Minibinder designs against the ribonuclease VapC

The binder covered a largely helical surface of VapC, a bacterial ribonuclease, where nonpolar side chains lay among charged and polar ones. The binder itself was an 81-residue miniprotein. All structures and binding effects described here came from computation, and none was measured.

Target sequence: MIVVDTNVLVRLLVDDPGSGEQVRTARTRVKHAKQVFVPQVVQAETVWVLESAYGLDKTTIISILEHLARNQAFVLQHEASHQKALSAYRKGSADFADYLIWAQCEAAGHPLLTFDRRLARTAGVIGLGP

Starting binder: MKFGDFELDEFSVEELLQAVEFLKKNPDASAEDVLDFLLKNGAIFLSPRMFISMAKKGEEFVEEIKKIKDDEFEEAKKYLQ

Predicted starting complex, target first:
């Protein structure tokens, strides 16, 4: 099993297998390792990179997150939190990283405070209005 | 290697051949059945573009697999040995 950082994971997910020696090297190492562990911070950062640097829309990002959850070759840190956050992300309009934070707070049994009105619509979240 | 609109490397070709073999054994399989098979077998190297296409347009993916001719299949297998 090998652990990937955000840049490696993004390069594996973006369709460009022949464009760079780094991508080919990464794919060779991942094939040898057979399983890829994805830290939860990498899950959050990957979504941000796909949105901001690659301009992917939300529907496409949801499909990528579903792939990571369903594929037996990927081992997600805190998989239950990933699935809960993904479910909320489909329904809401806050950032995916915010739903990961929310999922962690729910697992810990603690209320989440936010200034974000979009996130405040989530169950158990306390909105701090003006 | 080209497969429909997709450019494949040797790793993606291996996973594509698994899907072809699955369809030969399961000729009535749906696009979701093929996707589920690949994901349960830990298919990492199917092109990210193909994965996104399968999630959005699964029937097109299955139809592209069905278009692979026997001579193309045998030629691709040589790259895996």
């Amino acid at each position: 099993m090998i652990v990937v950082d955000t840049n490696v994971l993004v390069r594996l997910l973006v369709d460009d297998p022949g464009s760079g020696e780094q991508v080919r090297t990464a794919r060779t190492r991942v094939k040898h390792a057979k399983q890829v562990f994805v830290p939860q911070v990498v899950q959050a950062e990957t979504v941000w990179v796909l949105e901001s640097a690659y301009g992917l829309d939300k529907t496409t990002i949801i499909s990528i997150l579903e792939h990571l959850a369903r594929n037996q070759a990927f081992v997600l840190q805190h998989e239950a939190s990933h699935q809960k956050a993904l479910s909320a992300y489909r329904k809401g309009s806050a950032d995916f990283a915010d739903y990961l934070i929310w999922a962690q707070c729910e697992a810990a049994g603690h209320p989440l405070l936010t200034f974000d009105r979009r996130l405040a619509r989530t169950a158990g979240v306390i909105g701090l209005g003006p | 290697m080209k497969f429909g609109d997709f450019e494949l490397d040797e790793f993606s070709v291996e996973e594509l051949l698994q899907a072809v073999e699955f369809l030969k054994k399961n000729p009535d399989a749906s696009a979701e059945d093929v996707l589920d098979f690949l994901l349960k077998n830990g298919a990492i190297f199917l092109s990210p573009r193909m994965f996104i296409s399968m999630a959005k347009k699964g029937e097109e993916f299955v139809e592209e697999i069905k278009k692979i001719k026997d001579d193309e299949f045998e030629e691709a297998k040589k790259y895996l040995q």

In the starting design, which was the initial baseline, the binder's third helix lay across target residues including Leu13, Val30, Ile64 and Phe74. Acidic binder residues nearby paired with the target's Arg24, Arg27, Lys31 and Arg70.

The first mutant carried I44Q, in the binder's third helix, where Ile44 had rested against the target's Val30, Ala73 and Phe74. Under this change, predicted affinity for the target went down. No reliable bound arrangement emerged, so there were no new contacts to read. A polar amide was probably a poor substitute for a hydrocarbon among these nonpolar neighbors.

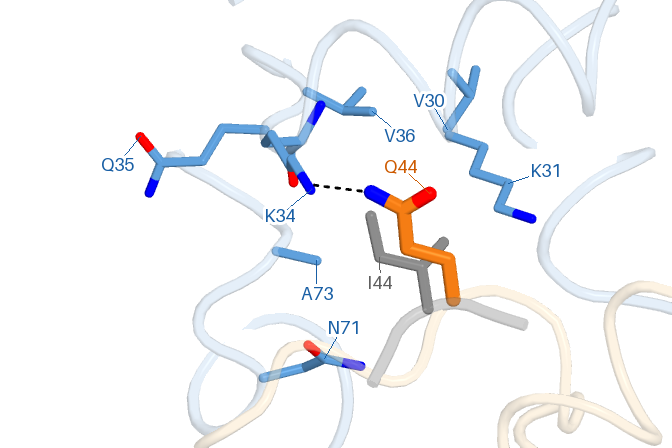
I44Q, with the old side chain in gray, the new one in orange and target residues, including Val30, Val36 and Ala73, in blue. Dashes in these pictures mark polar contacts in a single prediction; some don't hold up in repeat predictions, and the text doesn't count them.

F45E changed the adjacent binder residue, Phe45, whose ring lay against the target's Arg27, Val30 and Lys31. Per the model, it probably lowered affinity, and the binder could not be placed with confidence. Glutamate might seem suited to basic neighbors, but arginine and lysine also have long hydrocarbon stems, and covering those and the valine likely mattered more than matching charge.

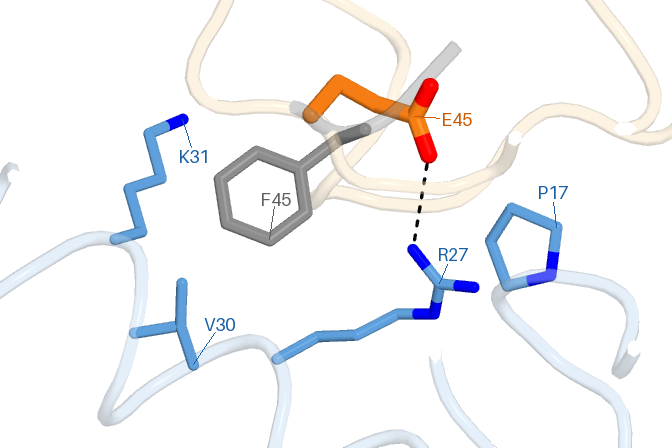
F45E beside the target's Pro17, Arg27, Val30 and Lys31.

One mutant combined S12E, E14K, S47E and K56L. In the binder's first helix, Ser12 had hydrogen-bonded to the target's Arg27, and Glu14 had formed a salt bridge with Lys31. In the third, Ser47 and Lys56 only grazed the target's Asp15 and Thr60, respectively. The predicted outcome was a loss of binding, with no dependable model of the complex. Like charges facing each other at Lys31 or Asp15 could have contributed, but no single change could be blamed.

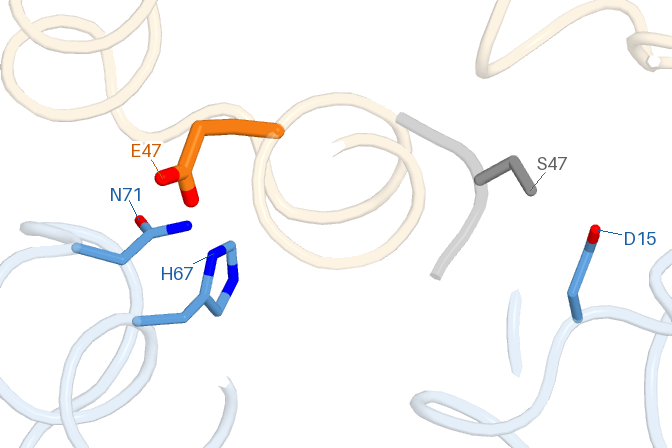
S47E, with the mutant overlaid on the earlier design's pose, near the target's Asp15, His67 and Asn71.

F51I replaced a ring in the binder's third helix that had leaned on the target's Ser63 and His67. Under this change, computed affinity held about steady. Ile51 only brushed His67, while the binder's Ile44 picked up a contact with the target's Leu12, which may have offset the loss. The baseline kept Phe51.

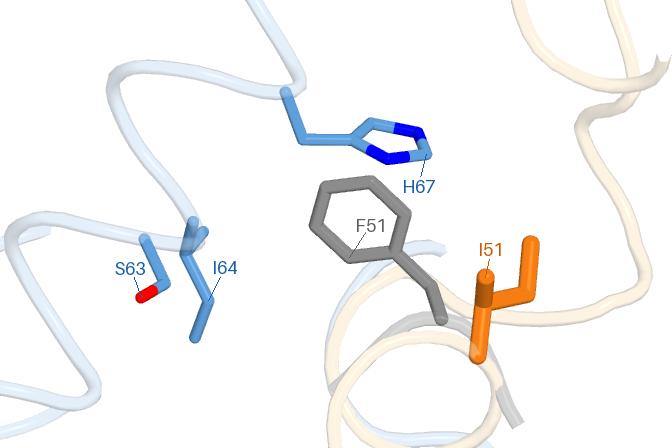
F51I with the target's Ser63, Ile64 and His67.

L39A shortened a residue in the binder's second helix. Leu39 had touched the target's His67, Arg70 and Asn71 and made a backbone-to-backbone hydrogen bond with Gln72. Per the model, the change probably did not alter affinity. Ala39 kept all of these except the His67 contact, although the binder's Asp36 lost its salt bridge to the target's Arg70. The main chain seemed to matter more here than side-chain length. The change was not kept.

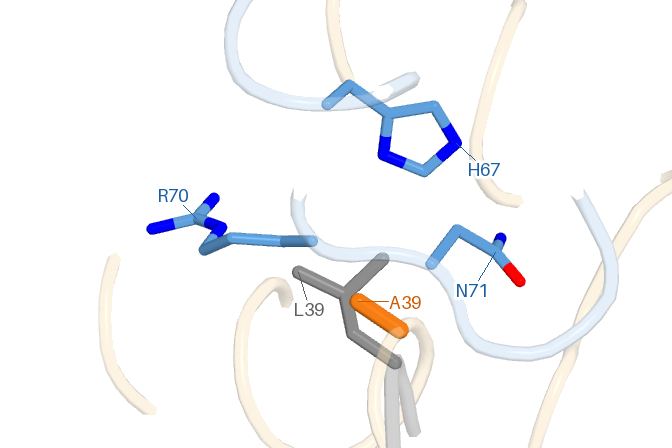
L39A alongside the target's His67, Arg70 and Asn71.

P48A altered a proline within the binder's third helix that sat against the target's Leu13. The outcome was a predicted gain in binding. Ala48 touched the same leucine, so the contacts did not explain the difference. Alanine may have suited the helix better, since it supplies the backbone amide hydrogen that proline lacks while staying small and nonpolar. This mutant became the baseline.

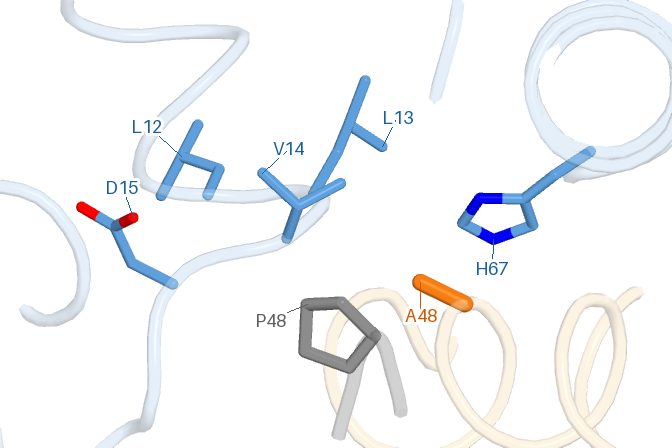
P48A near the target's Leu12, Leu13, Val14 and Asp15.

I52N came one helical turn farther along, where the binder's Ile52 had met the target's Thr60 and Ile64 in the starting design. Under this change, modelled affinity went down, and the binding mode became uncertain. Asparagine is polar and less comfortable in a helix, and either property could have disturbed this largely nonpolar contact. Ile52 stayed.

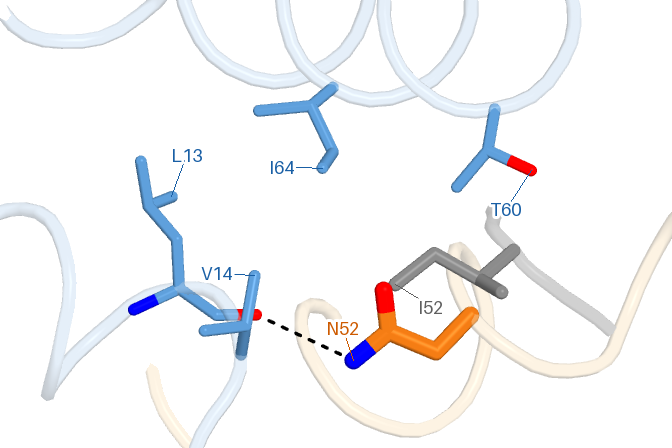
I52N among the target's Leu13, Val14, Thr60 and Ile64.

A43L enlarged the loop residue just before the binder's third helix, where Ala43 made a backbone hydrogen bond to the target's Asn71. Per the model, it probably boosted affinity. Leu43 kept that bond without adding a contact of its own, while the binder's Ile52 gained one with the target's Val14. The larger side chain may have steadied the loop and adjusted how the helix sat. The change joined P48A in the baseline.

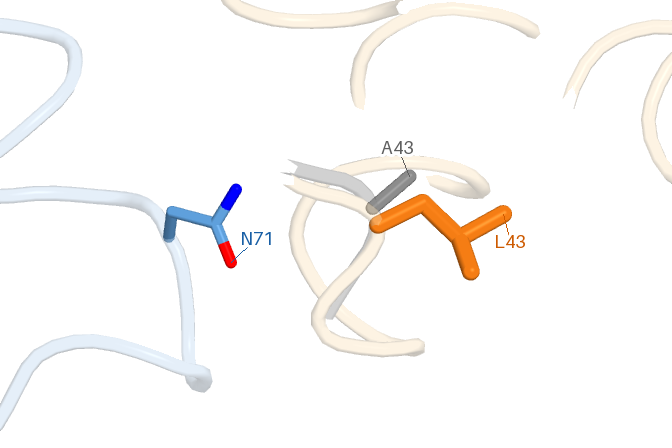
A43L next to the target's Asn71.

D9Q, E14K, A48I and I52V were tested together. The binder's Asp9, in a loop, and Glu14 had formed salt bridges with the target's Arg27 and Lys31, respectively. Ala48 had touched the target's Leu13, and Ile52 its Val14 and Ile64. The predicted outcome was a large loss of binding, and no convincing complex was found. Removing the acidic partners and reshaping the nonpolar contacts were both plausible causes. E14K had now appeared in two weaker mutants, but never alone.

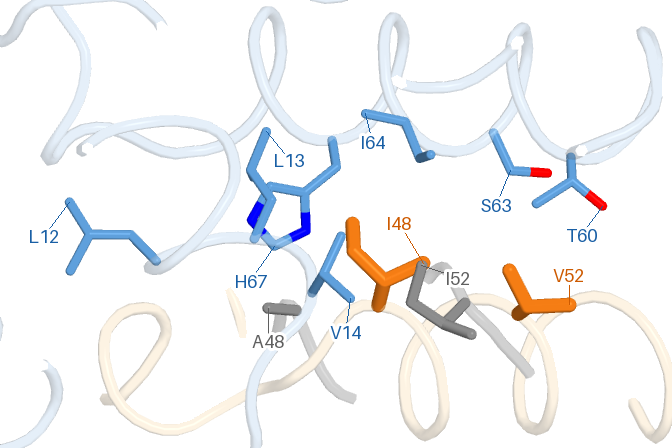
A48I and I52V facing the target's Leu13, Val14, Thr60 and Ile64.

M54F changed a methionine in the binder's third helix that had no consistent contact with the target. Under this change, predicted affinity stayed about level. Phe54 made no lasting contact either, which suggested that the position lay outside the working interface. The baseline was unchanged.

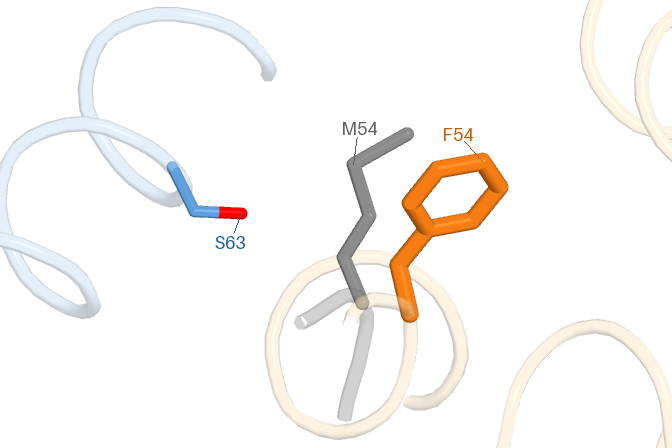
M54F with the target's Ser63.

Another mutant combined D5E, S47G, K56R and D71E. In the baseline, the binder's Ser47 lay against the target's His67, while Asp5 in a loop, Lys56 in the third helix and Asp71 in the fifth had no persistent target contacts. Per the model, the set probably raised affinity. Gly47 only skimmed His67, Arg56 lightly reached the target's Leu56 and Thr60, and neither new glutamate engaged the target. The binder's Glu32 also lost its salt bridge to the target's Arg70. These contacts offered no clear explanation, and credit could not be divided among the changes. All four entered the baseline.

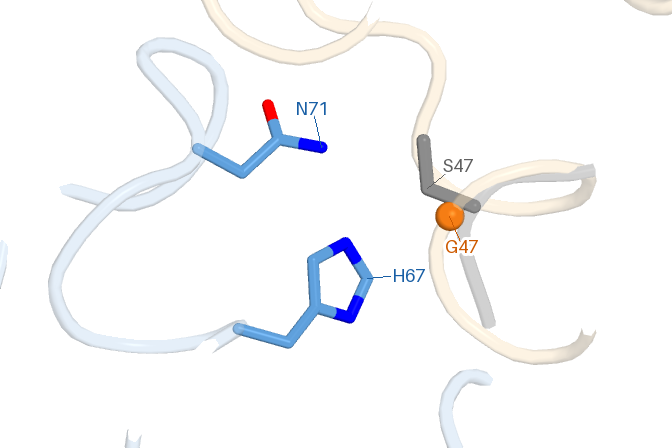
S47G close to the target's His67 and Asn71.

I44H returned to the binder's Ile44, which now contacted the target's Ala73 and Phe74. The computed outcome was a large loss of binding. The binder shifted, leaving His44 with only a glancing contact to the target's Lys31. The binder's Asp9 lost its salt bridge to Arg27, and Phe11 came away from Arg27 and Thr28. New salt bridges from the binder's Glu15 to Arg27 and Glu32 to Arg70, and a contact from Leu43 to Val30, did not compensate. As with glutamine, a more polar side chain apparently could not anchor this patch, and the change was dropped.

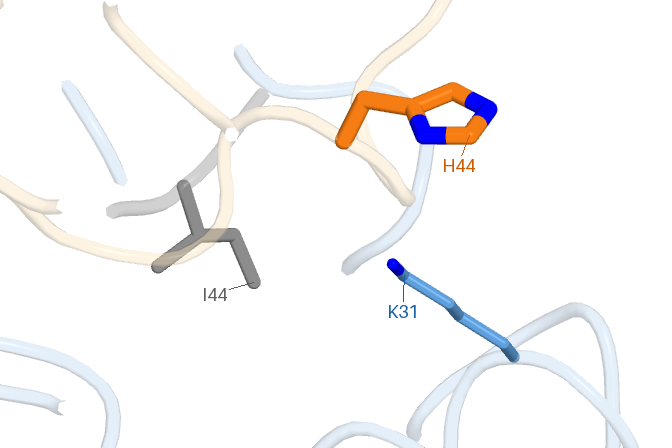
I44H, with the old binder overlaid on the new pose, and the target's Lys31.

D9Y exchanged the binder's Asp9, the salt-bridge partner of the target's Arg27, for tyrosine. Under this change, predicted affinity fell sharply, and no trustworthy placement remained. Losing the charge was a likely cause, consistent with the earlier mutant containing D9Q, although the bulky ring may also have fitted the loop poorly. Asp9 was retained.

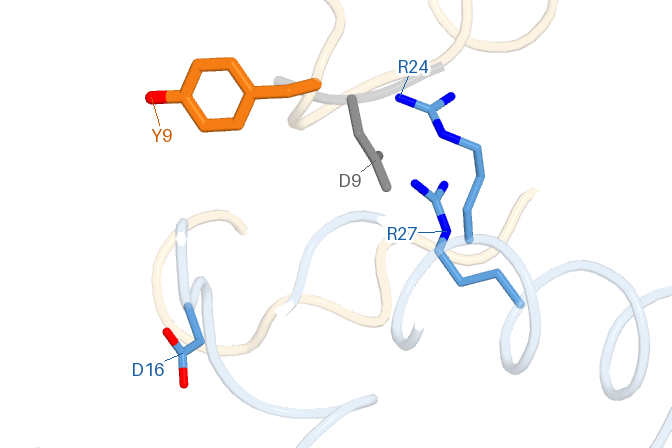
D9Y near the target's Asp16, Arg24 and Arg27.

F45S revisited the binder's Phe45, which in this baseline lay against the target's Leu12 and Arg27. Per the model, it probably lowered affinity by a wide margin, and the complex was left poorly defined. Serine carried no charge, so this result and F45E together pointed to the missing large nonpolar surface as the shared problem. The baseline kept the ring.

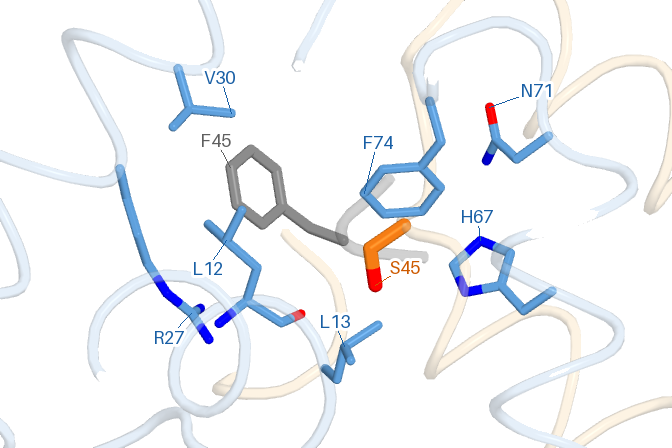
F45S amid the target's Leu12, Leu13, Arg27, Val30 and Phe74.

F51M changed the binder's Phe51, which by then touched the target's Ser63, Glu66 and His67 and made a backbone hydrogen bond to Ser63. The predicted outcome was a loss of binding. Met51 still reached Glu66 and His67 but let go of Ser63. The binder's Ile52 also lost the target's Val14, and Ala55 lost Thr59 and Thr60. Flexible methionine may have seated this end of the helix less firmly. Isoleucine had been tolerated here, though in the starting design, where the ring's contacts were less extensive. Phe51 stayed.

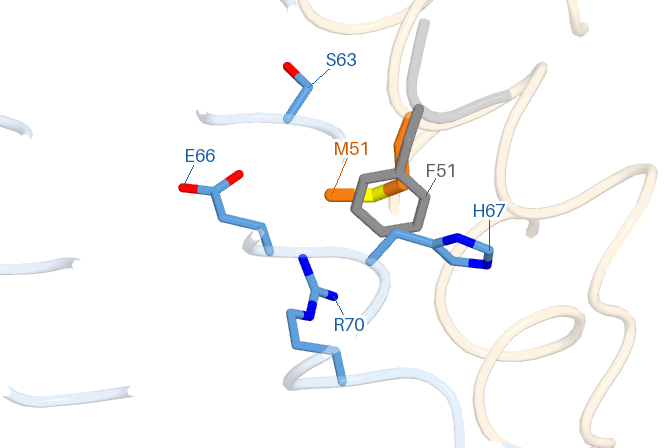
F51M against the target's Ser63, Glu66, His67 and Arg70.

E7H, I44L, F45V and F51L were made together. The binder's Glu7, in its second strand, had touched the target's Pro17. Ile44 had met the target's Ala73 and Phe74, Phe45 its Leu12 and Arg27, and Phe51 its Ser63, Glu66 and His67. Under these changes, modelled affinity dropped steeply, with no credible bound arrangement. The helix positions all stayed nonpolar, which hinted that size and shape mattered too, but E7H could not be excluded as a cause. None was kept.

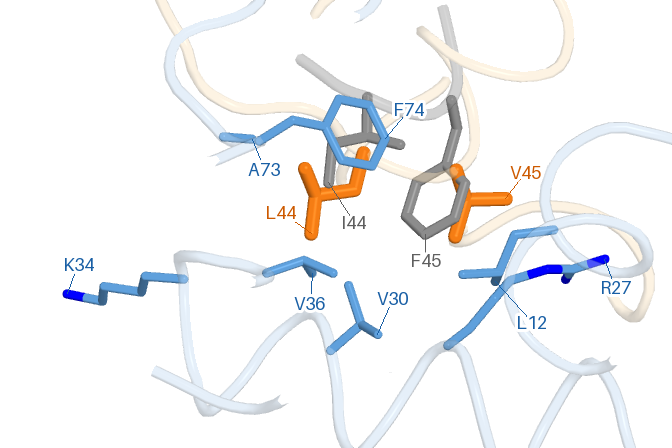
I44L and F45V with the target's Leu12, Arg27, Val30, Ala73 and Phe74.

The best design overall carried D5E, A43L, S47G, P48A, K56R and D71E. Its predicted binding was far better than that of the starting design, and its interface was modelled with confidence.

Final binder: MKFGEFELDEFSVEELLQAVEFLKKNPDASAEDVLDFLLKNGLIFLGARMFISMARKGEEFVEEIKKIKDEEFEEAKKYLQ

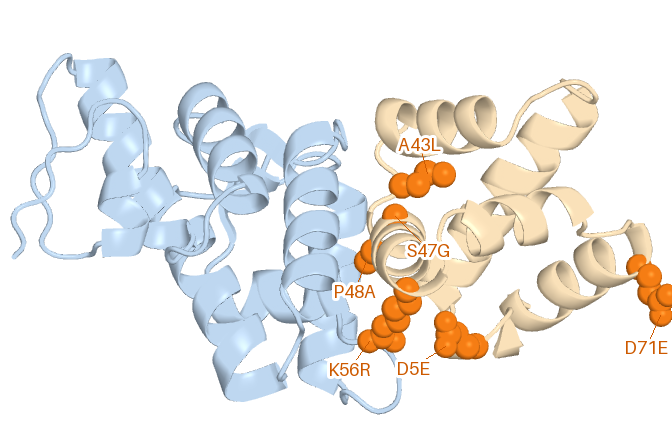
The final complex, with the target in pale blue, the binder in pale orange and side chains that differ from the start as orange spheres.

For this target, the predictions favored a nonpolar helix face built on the binder's Ile44, against the target's Ala73 and Phe74, Phe45, against Leu12 and Arg27, and Ile52, against Val14 and Ile64. They preferred alanine to proline at binder position 48, beside the target's Leu13, and phenylalanine to methionine at position 51, along Ser63, Glu66 and His67. Backbone hydrogen bonds from binder positions 39 and 43 held the target's Gln72 and Asn71. Position 39 tolerated alanine, whereas position 43 did better with leucine.

Around that face, the predictions favored the binder's Asp9 opposite the target's Arg27. The final interface also paired the binder's Glu14 with Lys31 and Arg49 with Asp16, and laid Phe11 along the target's helix from Arg24 to Lys31, though none of these was changed alone. Salt bridges to the target's Arg70 appeared dispensable. The changes to avoid, by these predictions, were polar or charged side chains at binder positions 44, 45 and 52, replacement of Asp9 and, less certainly, a positive charge facing the target's Lys31.